A binder for this site on a bacterial acetyltransferase has to cover a surface that is partly greasy and partly charged. The target's strands present Trp90, Ile124, Val126 and Ile133, with the charged Arg134 alongside and Glu112 in a loop. The chemical problem is to bury the nonpolar groups without leaving polar ones stripped of water and short of partners.

Target sequence: MSTKHCSLTGVHEVGRGTYGEPVVRHWKEKPPAKLRVGAYCSFATGVTIFLGGEHNTHWISTYPFCSMLHAKSKGHPKTKGDVVIGNDVWIGSGATIMSGVTIGDGAVIGAEAVVAKDVAPYAIVVGNPACEIRKRFNDDTIVYLLDLKWWDWDEEKVLGAADIFMSGDFDKLKEYANG

Starting binder: GEEKLTEEEVAELIMKKAREHGIEIERTEIDGQIAFKLKTKKGKYILRLVITKDRKGNPIYALALENEKGNVLAFREIYKISEIIDYMKEVAER

Here is the predicted structure of the unmutated complex.
Amino acid sequence: MSTKHCSLTGVHEVGRGTYGEPVVRHWKEKPPAKLRVGAYCSFATGVTIFLGGEHNTHWISTYPFCSMLHAKSKGHPKTKGDVVIGNDVWIGSGATIMSGVTIGDGAVIGAEAVVAKDVAPYAIVVGNPACEIRKRFNDDTIVYLLDLKWWDWDEEKVLGAADIFMSGDFDKLKEYANG
Amino acid sequence: GEEKLTEEEVAELIMKKAREHGIEIERTEIDGQIAFKLKTKKGKYILRLVITKDRKGNPIYALALENEKGNVLAFREIYKISEIIDYMKEVAER
């Protein structure tokens, strides 16, 4: 229904309303990492998500002898684990998401940011490496939104609140949610 | 061009150009970040600036517009200082 217009097919879970065409990179790491993306996320152009491709810098060599030269030993490349992107996340143009990262609900990832650590809900992060510059809202509002989980409402209820979502009017949101 | 400017030079150029356009502006620093206080008829706003770079080294001007209570009203990424001034003019008209 509304969850299939994203180009992330076959390997990933993608929530309702999410759109965009991020490039997902992996090299058959063992165990494999998965990508999960929540509802109502926006991926700008040029976003890359790594599910692996890590090399061990504490070994004598970082070269993947097992993959490239068919050596019997294993362990390259590796992954830091699943990538989990929550709901209502905006990922800016050219951003890179490293393996093992969780991006919380409502977060904003700046253009060309390189995200190598988890991002808190409703955080705005920018740069390489990505660092939080602010939260989108105060703590009480963030708690309210995380408890409300409006992205889990049925589609009609979400669409009925569209004008409210496109505003800063939390009083109207509270009235609508309770009505 | 602008990619050669230090953060200090960027901030000073923004102050100069904003004042040339009649924008009531003060420079400050919040949490180690460059910020501008904008006074308008409808209130006071803070515009925080964090300068990052794209993979070619070109500046990205990350701007968070804040109200007096510290809530972020808008987040924008702008690629030219002249466009920052255009944005400040929009804010000043609110």

The starting binder meets the site mainly with its third, fourth and fifth strands and nearby loops. All structures and binding outcomes here are computed, and none has been checked by experiment. Each mutant is built on the running best and compared with it.

Problem. What happens when the binder's third strand receives Arg48→Leu?

Solution. The substitution is predicted to boost binding. Arg48 lies against the target's Arg134, bringing like charges together, whereas leucine keeps the packing without the charge. Relief of that repulsion probably outweighs the loss of a backbone hydrogen bond from binder Gly70 to Arg134. This mutant becomes the running best.

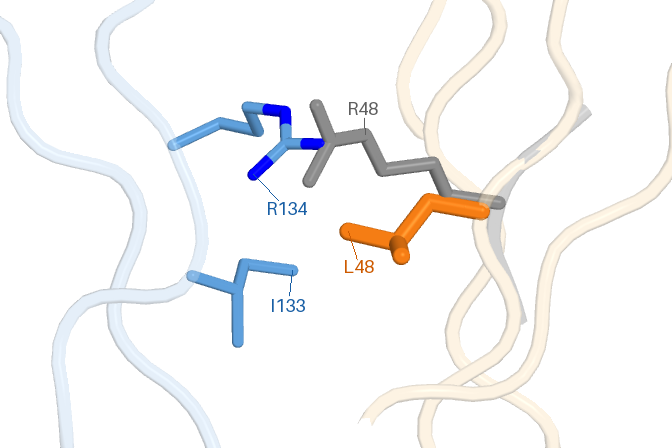
Arg48→Leu near target Ile133 and Arg134, with the old side chain in gray, the new one in orange and target residues in blue. Here and below, any dashes link polar atoms that lie close in one sampled model; the text goes by what most predictions agree on, which may be fewer bonds.

Problem. How does Glu77→Tyr, on the binder's fifth strand, fare?

Solution. It underperforms in silico. Glu77 rests on target Gly110 and Ala111 and hydrogen-bonds to the Ala111 backbone. Tyrosine still touches Ala111, but trades Gly110 for Trp90 and bonds to the backbone of Ser93 instead. The original arrangement seems to be worth more than the new aromatic contact, and Glu77 stays.

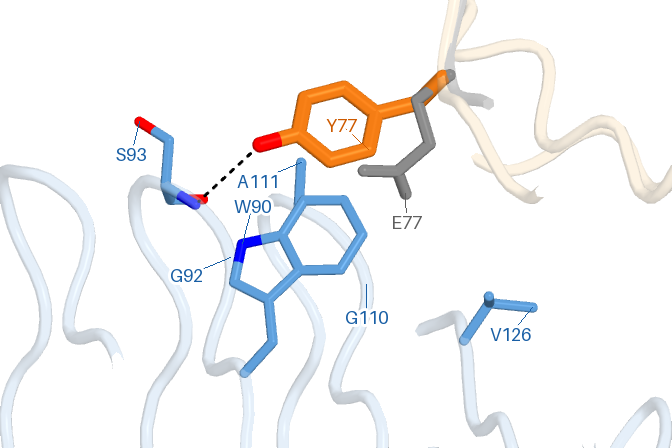
Glu77→Tyr with target Trp90, Gly92, Ser93, Gly110, Ala111 and Val126.

Problem. Lys44→Glu reverses a charge on the binder's third strand. What follows?

Solution. The substitution is predicted to be neutral. Neither side chain makes lasting contact with the target, which likely explains why the sign of the charge matters so little. The running best is unchanged.

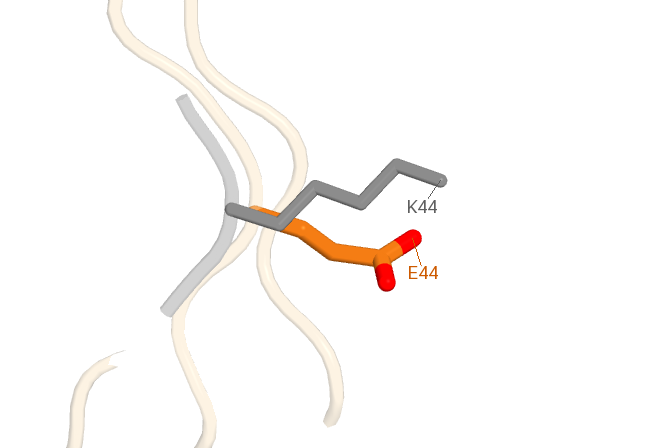
Lys44→Glu, with no target residue near enough to be drawn.

Problem. What is the effect of Arg55→Thr in a binder loop?

Solution. Predicted binding is reduced. Arg55 forms a salt bridge with target Glu112 and a hydrogen bond to the backbone of Gly94. Threonine, short and uncharged, only grazes Glu112, and binder Ile60 also loses its contact with Ala111. The position appears to need arginine's reach and charge, so Arg55 is kept.

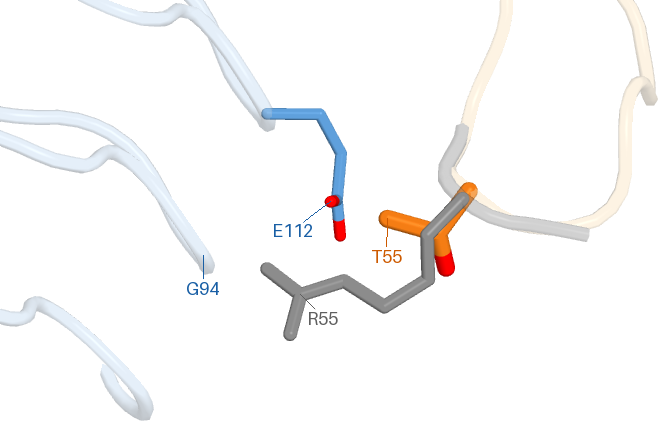
Arg55→Thr with target Gly94 and Glu112.

Problem. What does Ile30→Met do on the binder's first strand?

Solution. It is predicted to be harmless, though it brings no gain. Both side chains merely brush target Arg134, so this looks like a peripheral position. Binder Ile60 slips off Ala111 here too, suggesting that this contact alone counts for little. Ile30 remains.

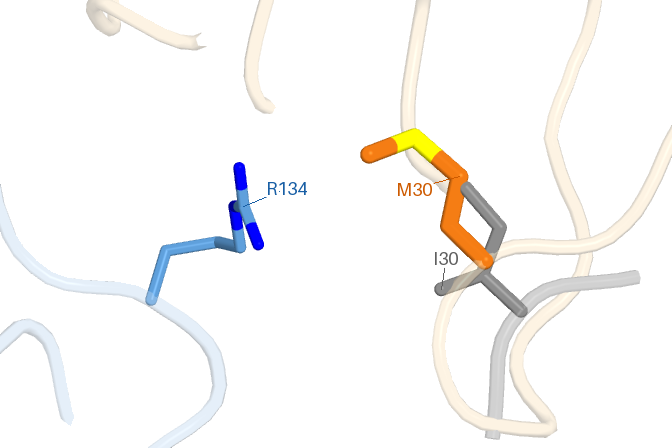
Ile30→Met beside target Arg134.

Problem. The binder takes Gln33→Ile on its second strand, Lys44→Glu on its third and Asn71→Asp in a loop. How does the combination compare?

Solution. It outperforms the running best in silico, and all three substitutions are carried forward. Gln33 has no stable target contact, while isoleucine settles against target Ile133. Glu44 remains out of contact. Asp71 gives up asparagine's hydrogen bond to the backbone of target Asn138 and scarcely touches that residue.

Elsewhere, binder Val72 loses its packing and backbone hydrogen bond with Arg136, and binder Phe75 leaves Trp90. The new nonpolar contact is a plausible source of the gain, especially as Lys44→Glu was neutral alone, but this mutant cannot separate the contributions.

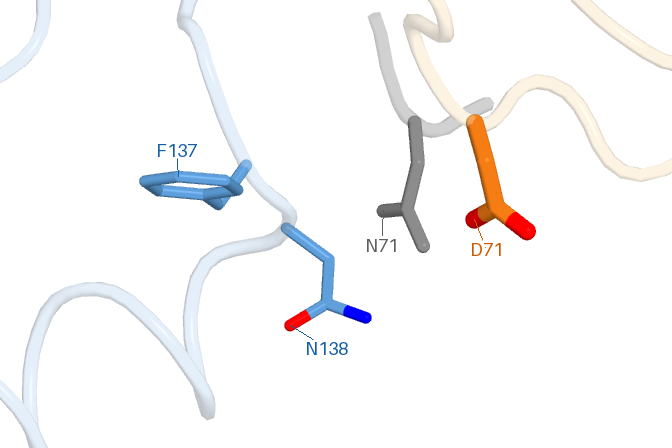
Asn71→Asp with target Phe137 and Asn138.

Problem. Val50→Leu adds one carbon on the binder's third strand. What is the result?

Solution. The substitution is predicted to diminish binding sharply. Leucine lies against the same target residues as valine, Val126 and Ile133, and binder Val72 even regains contact with Arg136. The contacts do not explain the drop. Perhaps the space suits only the shorter, β-branched valine, which is retained.

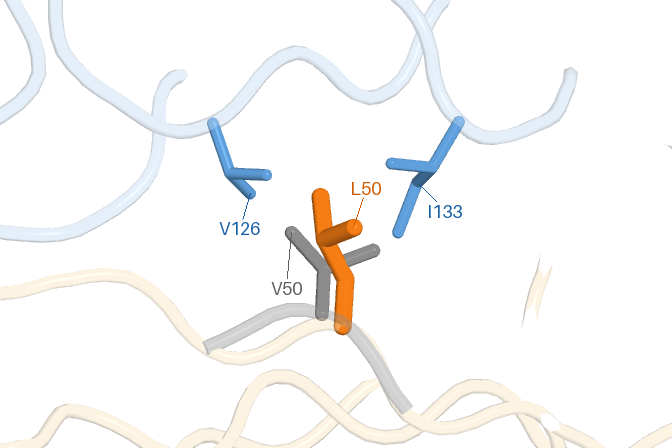
Val50→Leu with target Val126 and Ile133.

Problem. Further along that binder strand, what comes of Thr52→Gln?

Solution. Predicted binding is greatly reduced. Thr52 sits against target Val126 and Gly127, but glutamine keeps only Gly127. A compact side chain with a methyl group probably fits close to Val126 in a way that a long polar one cannot. Thr52 stays.

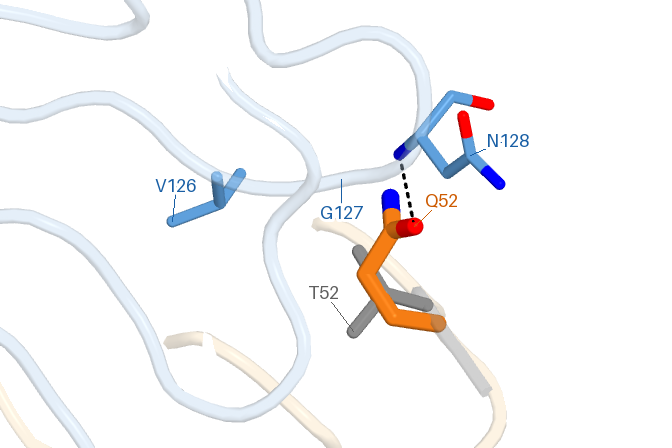
Thr52→Gln with target Val126, Gly127 and Asn128.

Problem. How does the binder respond to Ile33→Val on its second strand?

Solution. This is predicted to be harmful. Ile33 reaches target Ile133, whereas valine, one carbon shorter, holds no consistent contact. The result supports the idea that nonpolar reach at this position contributed to the earlier triple mutant's gain. Ile33 is kept.

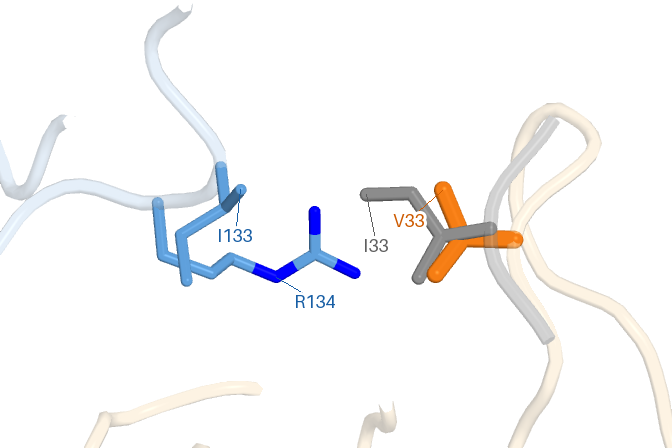
Ile33→Val near target Ile133 and Arg134.

Problem. What happens with Ala62→Met on the binder's fourth strand?

Solution. The mutant underperforms badly in silico. Ala62 touches target Val126. Methionine adds Gly110, and binder Phe75 and Glu77 both pick up Trp90. However, binder Val50 loses Ile133, and binder Thr52 loses Val126 and Gly127. Methionine appears to shift the interface at the expense of the third strand's more valuable packing, so Ala62 remains.

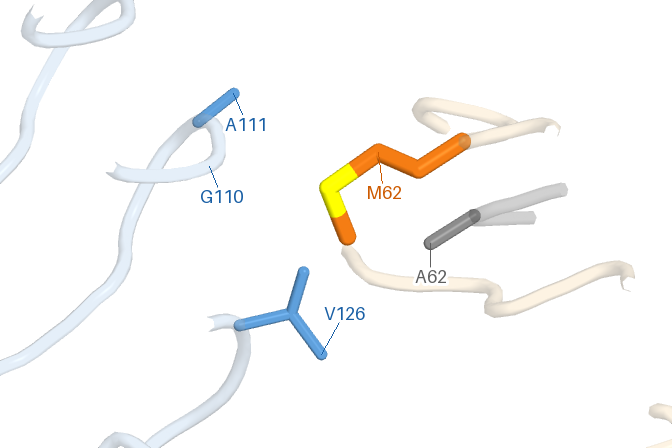
Ala62→Met with target Gly110, Ala111 and Val126.

Problem. Phe75→Ile exchanges one nonpolar side chain for another on the binder's fifth strand. How does it fare?

Solution. It is predicted to be severely deleterious. Phe75 spreads across target Val108, Ile124, Val126 and Ile133. With isoleucine, no reliable bound arrangement emerges, so its contacts cannot be described. The broad ring probably anchors the binder on a patch that a smaller side chain cannot span. Phe75 is retained.

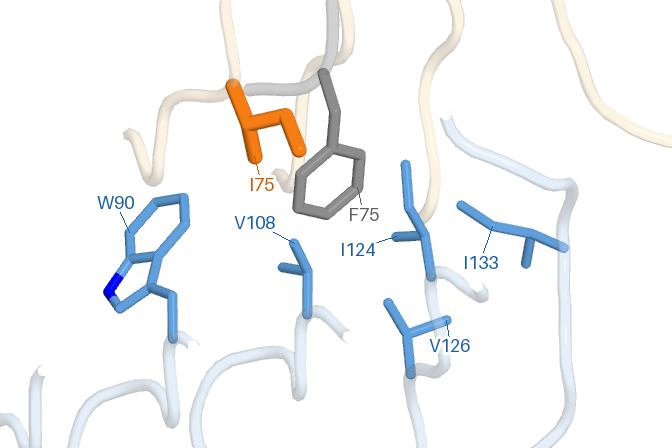
Phe75→Ile with target Trp90, Val108, Ile124, Val126 and Ile133.

Problem. What is the joint effect of the binder's Ile30→Val on the first strand, Asp54→Ser on the third and Val72→Lys in a loop?

Solution. Predicted binding is essentially unchanged. Val30, like isoleucine, only skims target Arg134. Ser54 gives up most of aspartate's contact with Glu112, while binder Arg55 gains a backbone hydrogen bond to that residue. Lys72 keeps valine's packing on Arg134, adds Arg136 and Phe137, and hydrogen-bonds to Asn138, but it also puts a positive charge near Arg134. Gains and losses may cancel, or each may be small. None of these substitutions is carried forward.

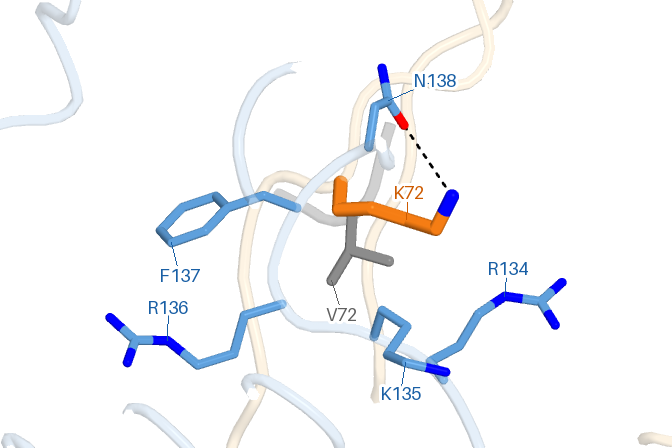
Val72→Lys with target Arg134, Lys135, Arg136, Phe137 and Asn138.

Problem. What does Ala64→Val do on the binder's fourth strand?

Solution. It is predicted to be beneficial. Alanine makes no sustained contact, while valine reaches target Ile133. Binder Phe75 meanwhile exchanges Ile133 for Trp90. Valine likely fills a small gap and lets the ring cover another part of the nonpolar patch. This mutant is the new running best.

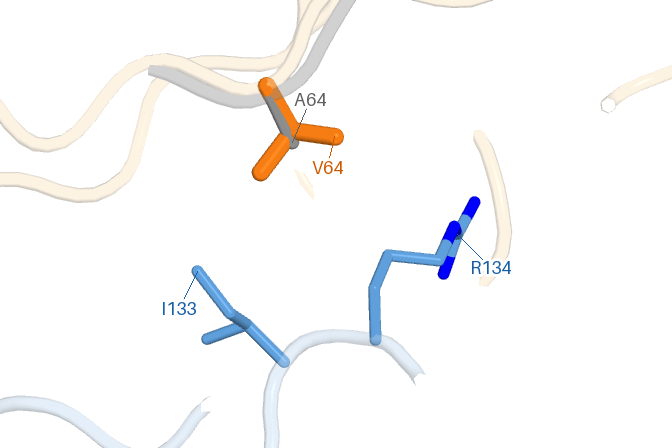
Ala64→Val with target Ile133 and Arg134.

Problem. How does the binder fare with Ile33→Leu on its second strand, Thr52→Arg on its third and Tyr79→Thr in a loop?

Solution. Together they are predicted to diminish binding greatly. Ile33 now only brushes target Ile133 and Arg134, and leucine does the same. Thr79 loses tyrosine's faint contact with Ala111. Arg52 keeps Gly127 but loses Val126, just as glutamine did. That parallel makes position 52 the likeliest cause, although the other substitutions are not tested separately. The running best stands.

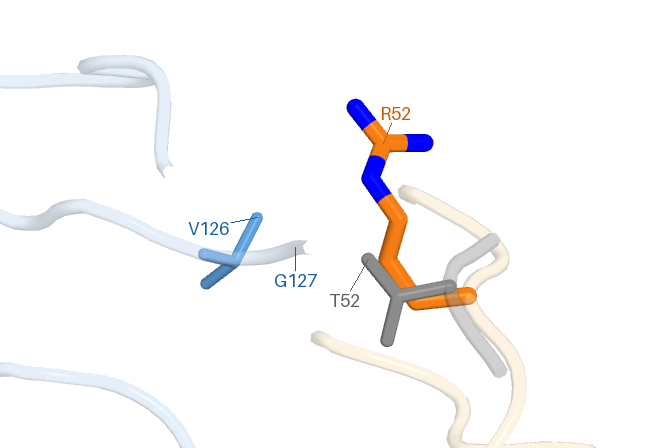
Thr52→Arg with target Val126 and Gly127.

Problem. What follows from Ala62→Glu on the binder's fourth strand?

Solution. The substitution is predicted to be neutral. In the running best, Ala62 hardly touches target Val126, and glutamate packs against it. Binder Val50 loses Val126, while binder Val64 gains Arg134. Size alone therefore seems not to explain the methionine result. Glutamate leaves the Thr52 contacts intact, which may be the difference, though it is also tested with Val64 present. Ala62 stays.

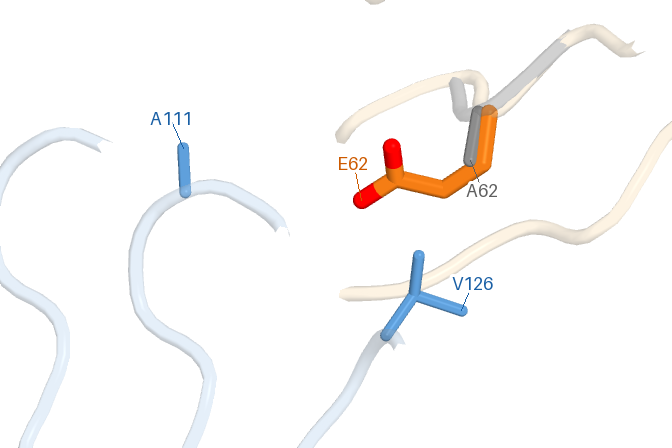
Ala62→Glu with target Ala111 and Val126.

Problem. What is the consequence of Glu66→Arg on the same binder strand?

Solution. Predicted binding falls steeply. Glu66 forms a salt bridge with target Arg134, and arginine replaces it with a pairing of like charges. Turning attraction into repulsion probably accounts for the loss, in keeping with the benefit of removing Arg48. Glu66 is kept.

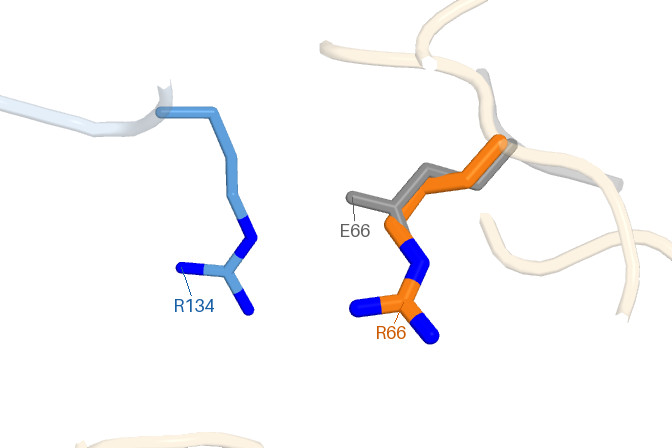
Glu66→Arg beside target Arg134.

The best design overall is the Ala64→Val mutant, which also carries Gln33→Ile, Lys44→Glu, Arg48→Leu and Asn71→Asp. It far outperforms the starting binder in silico, and its interface is modelled with confidence.

Final binder: GEEKLTEEEVAELIMKKAREHGIEIERTEIDGIIAFKLKTKKGEYILLLVITKDRKGNPIYALVLENEKGDVLAFREIYKISEIIDYMKEVAER

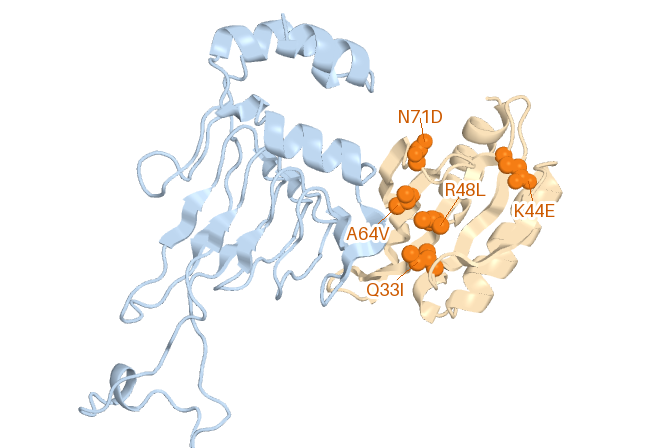
The final complex, with the target in pale blue, the binder in pale orange and the side chains that differ from the start as orange spheres.

Against this target, the predictions favor a closely fitted nonpolar core. The binder's Phe75 supplies a broad ring over target Trp90, Val108, Ile124 and Val126. Compact, β-branched side chains at binder positions 50, 52 and 64 cover Val126, Gly127 and Ile133, and isoleucine is preferred to valine at position 33.

Around that core, the predictions favor complementary charge. Target Arg134 is met by salt bridges from binder Glu66 and Asp31 and by uncharged packing from Leu48. Binder Arg55 pairs with target Glu112 and reaches the Gly94 backbone, while binder Glu77 bonds to the Ala111 backbone.

The predictions disfavor arginine at binder positions 48 and 66, long polar side chains at 52, leucine at 50, methionine at 62, tyrosine at 77, and the smaller replacements tried at 55 and 75. Added contacts appear to help only when they preserve the core's fit and the charge pairs around it.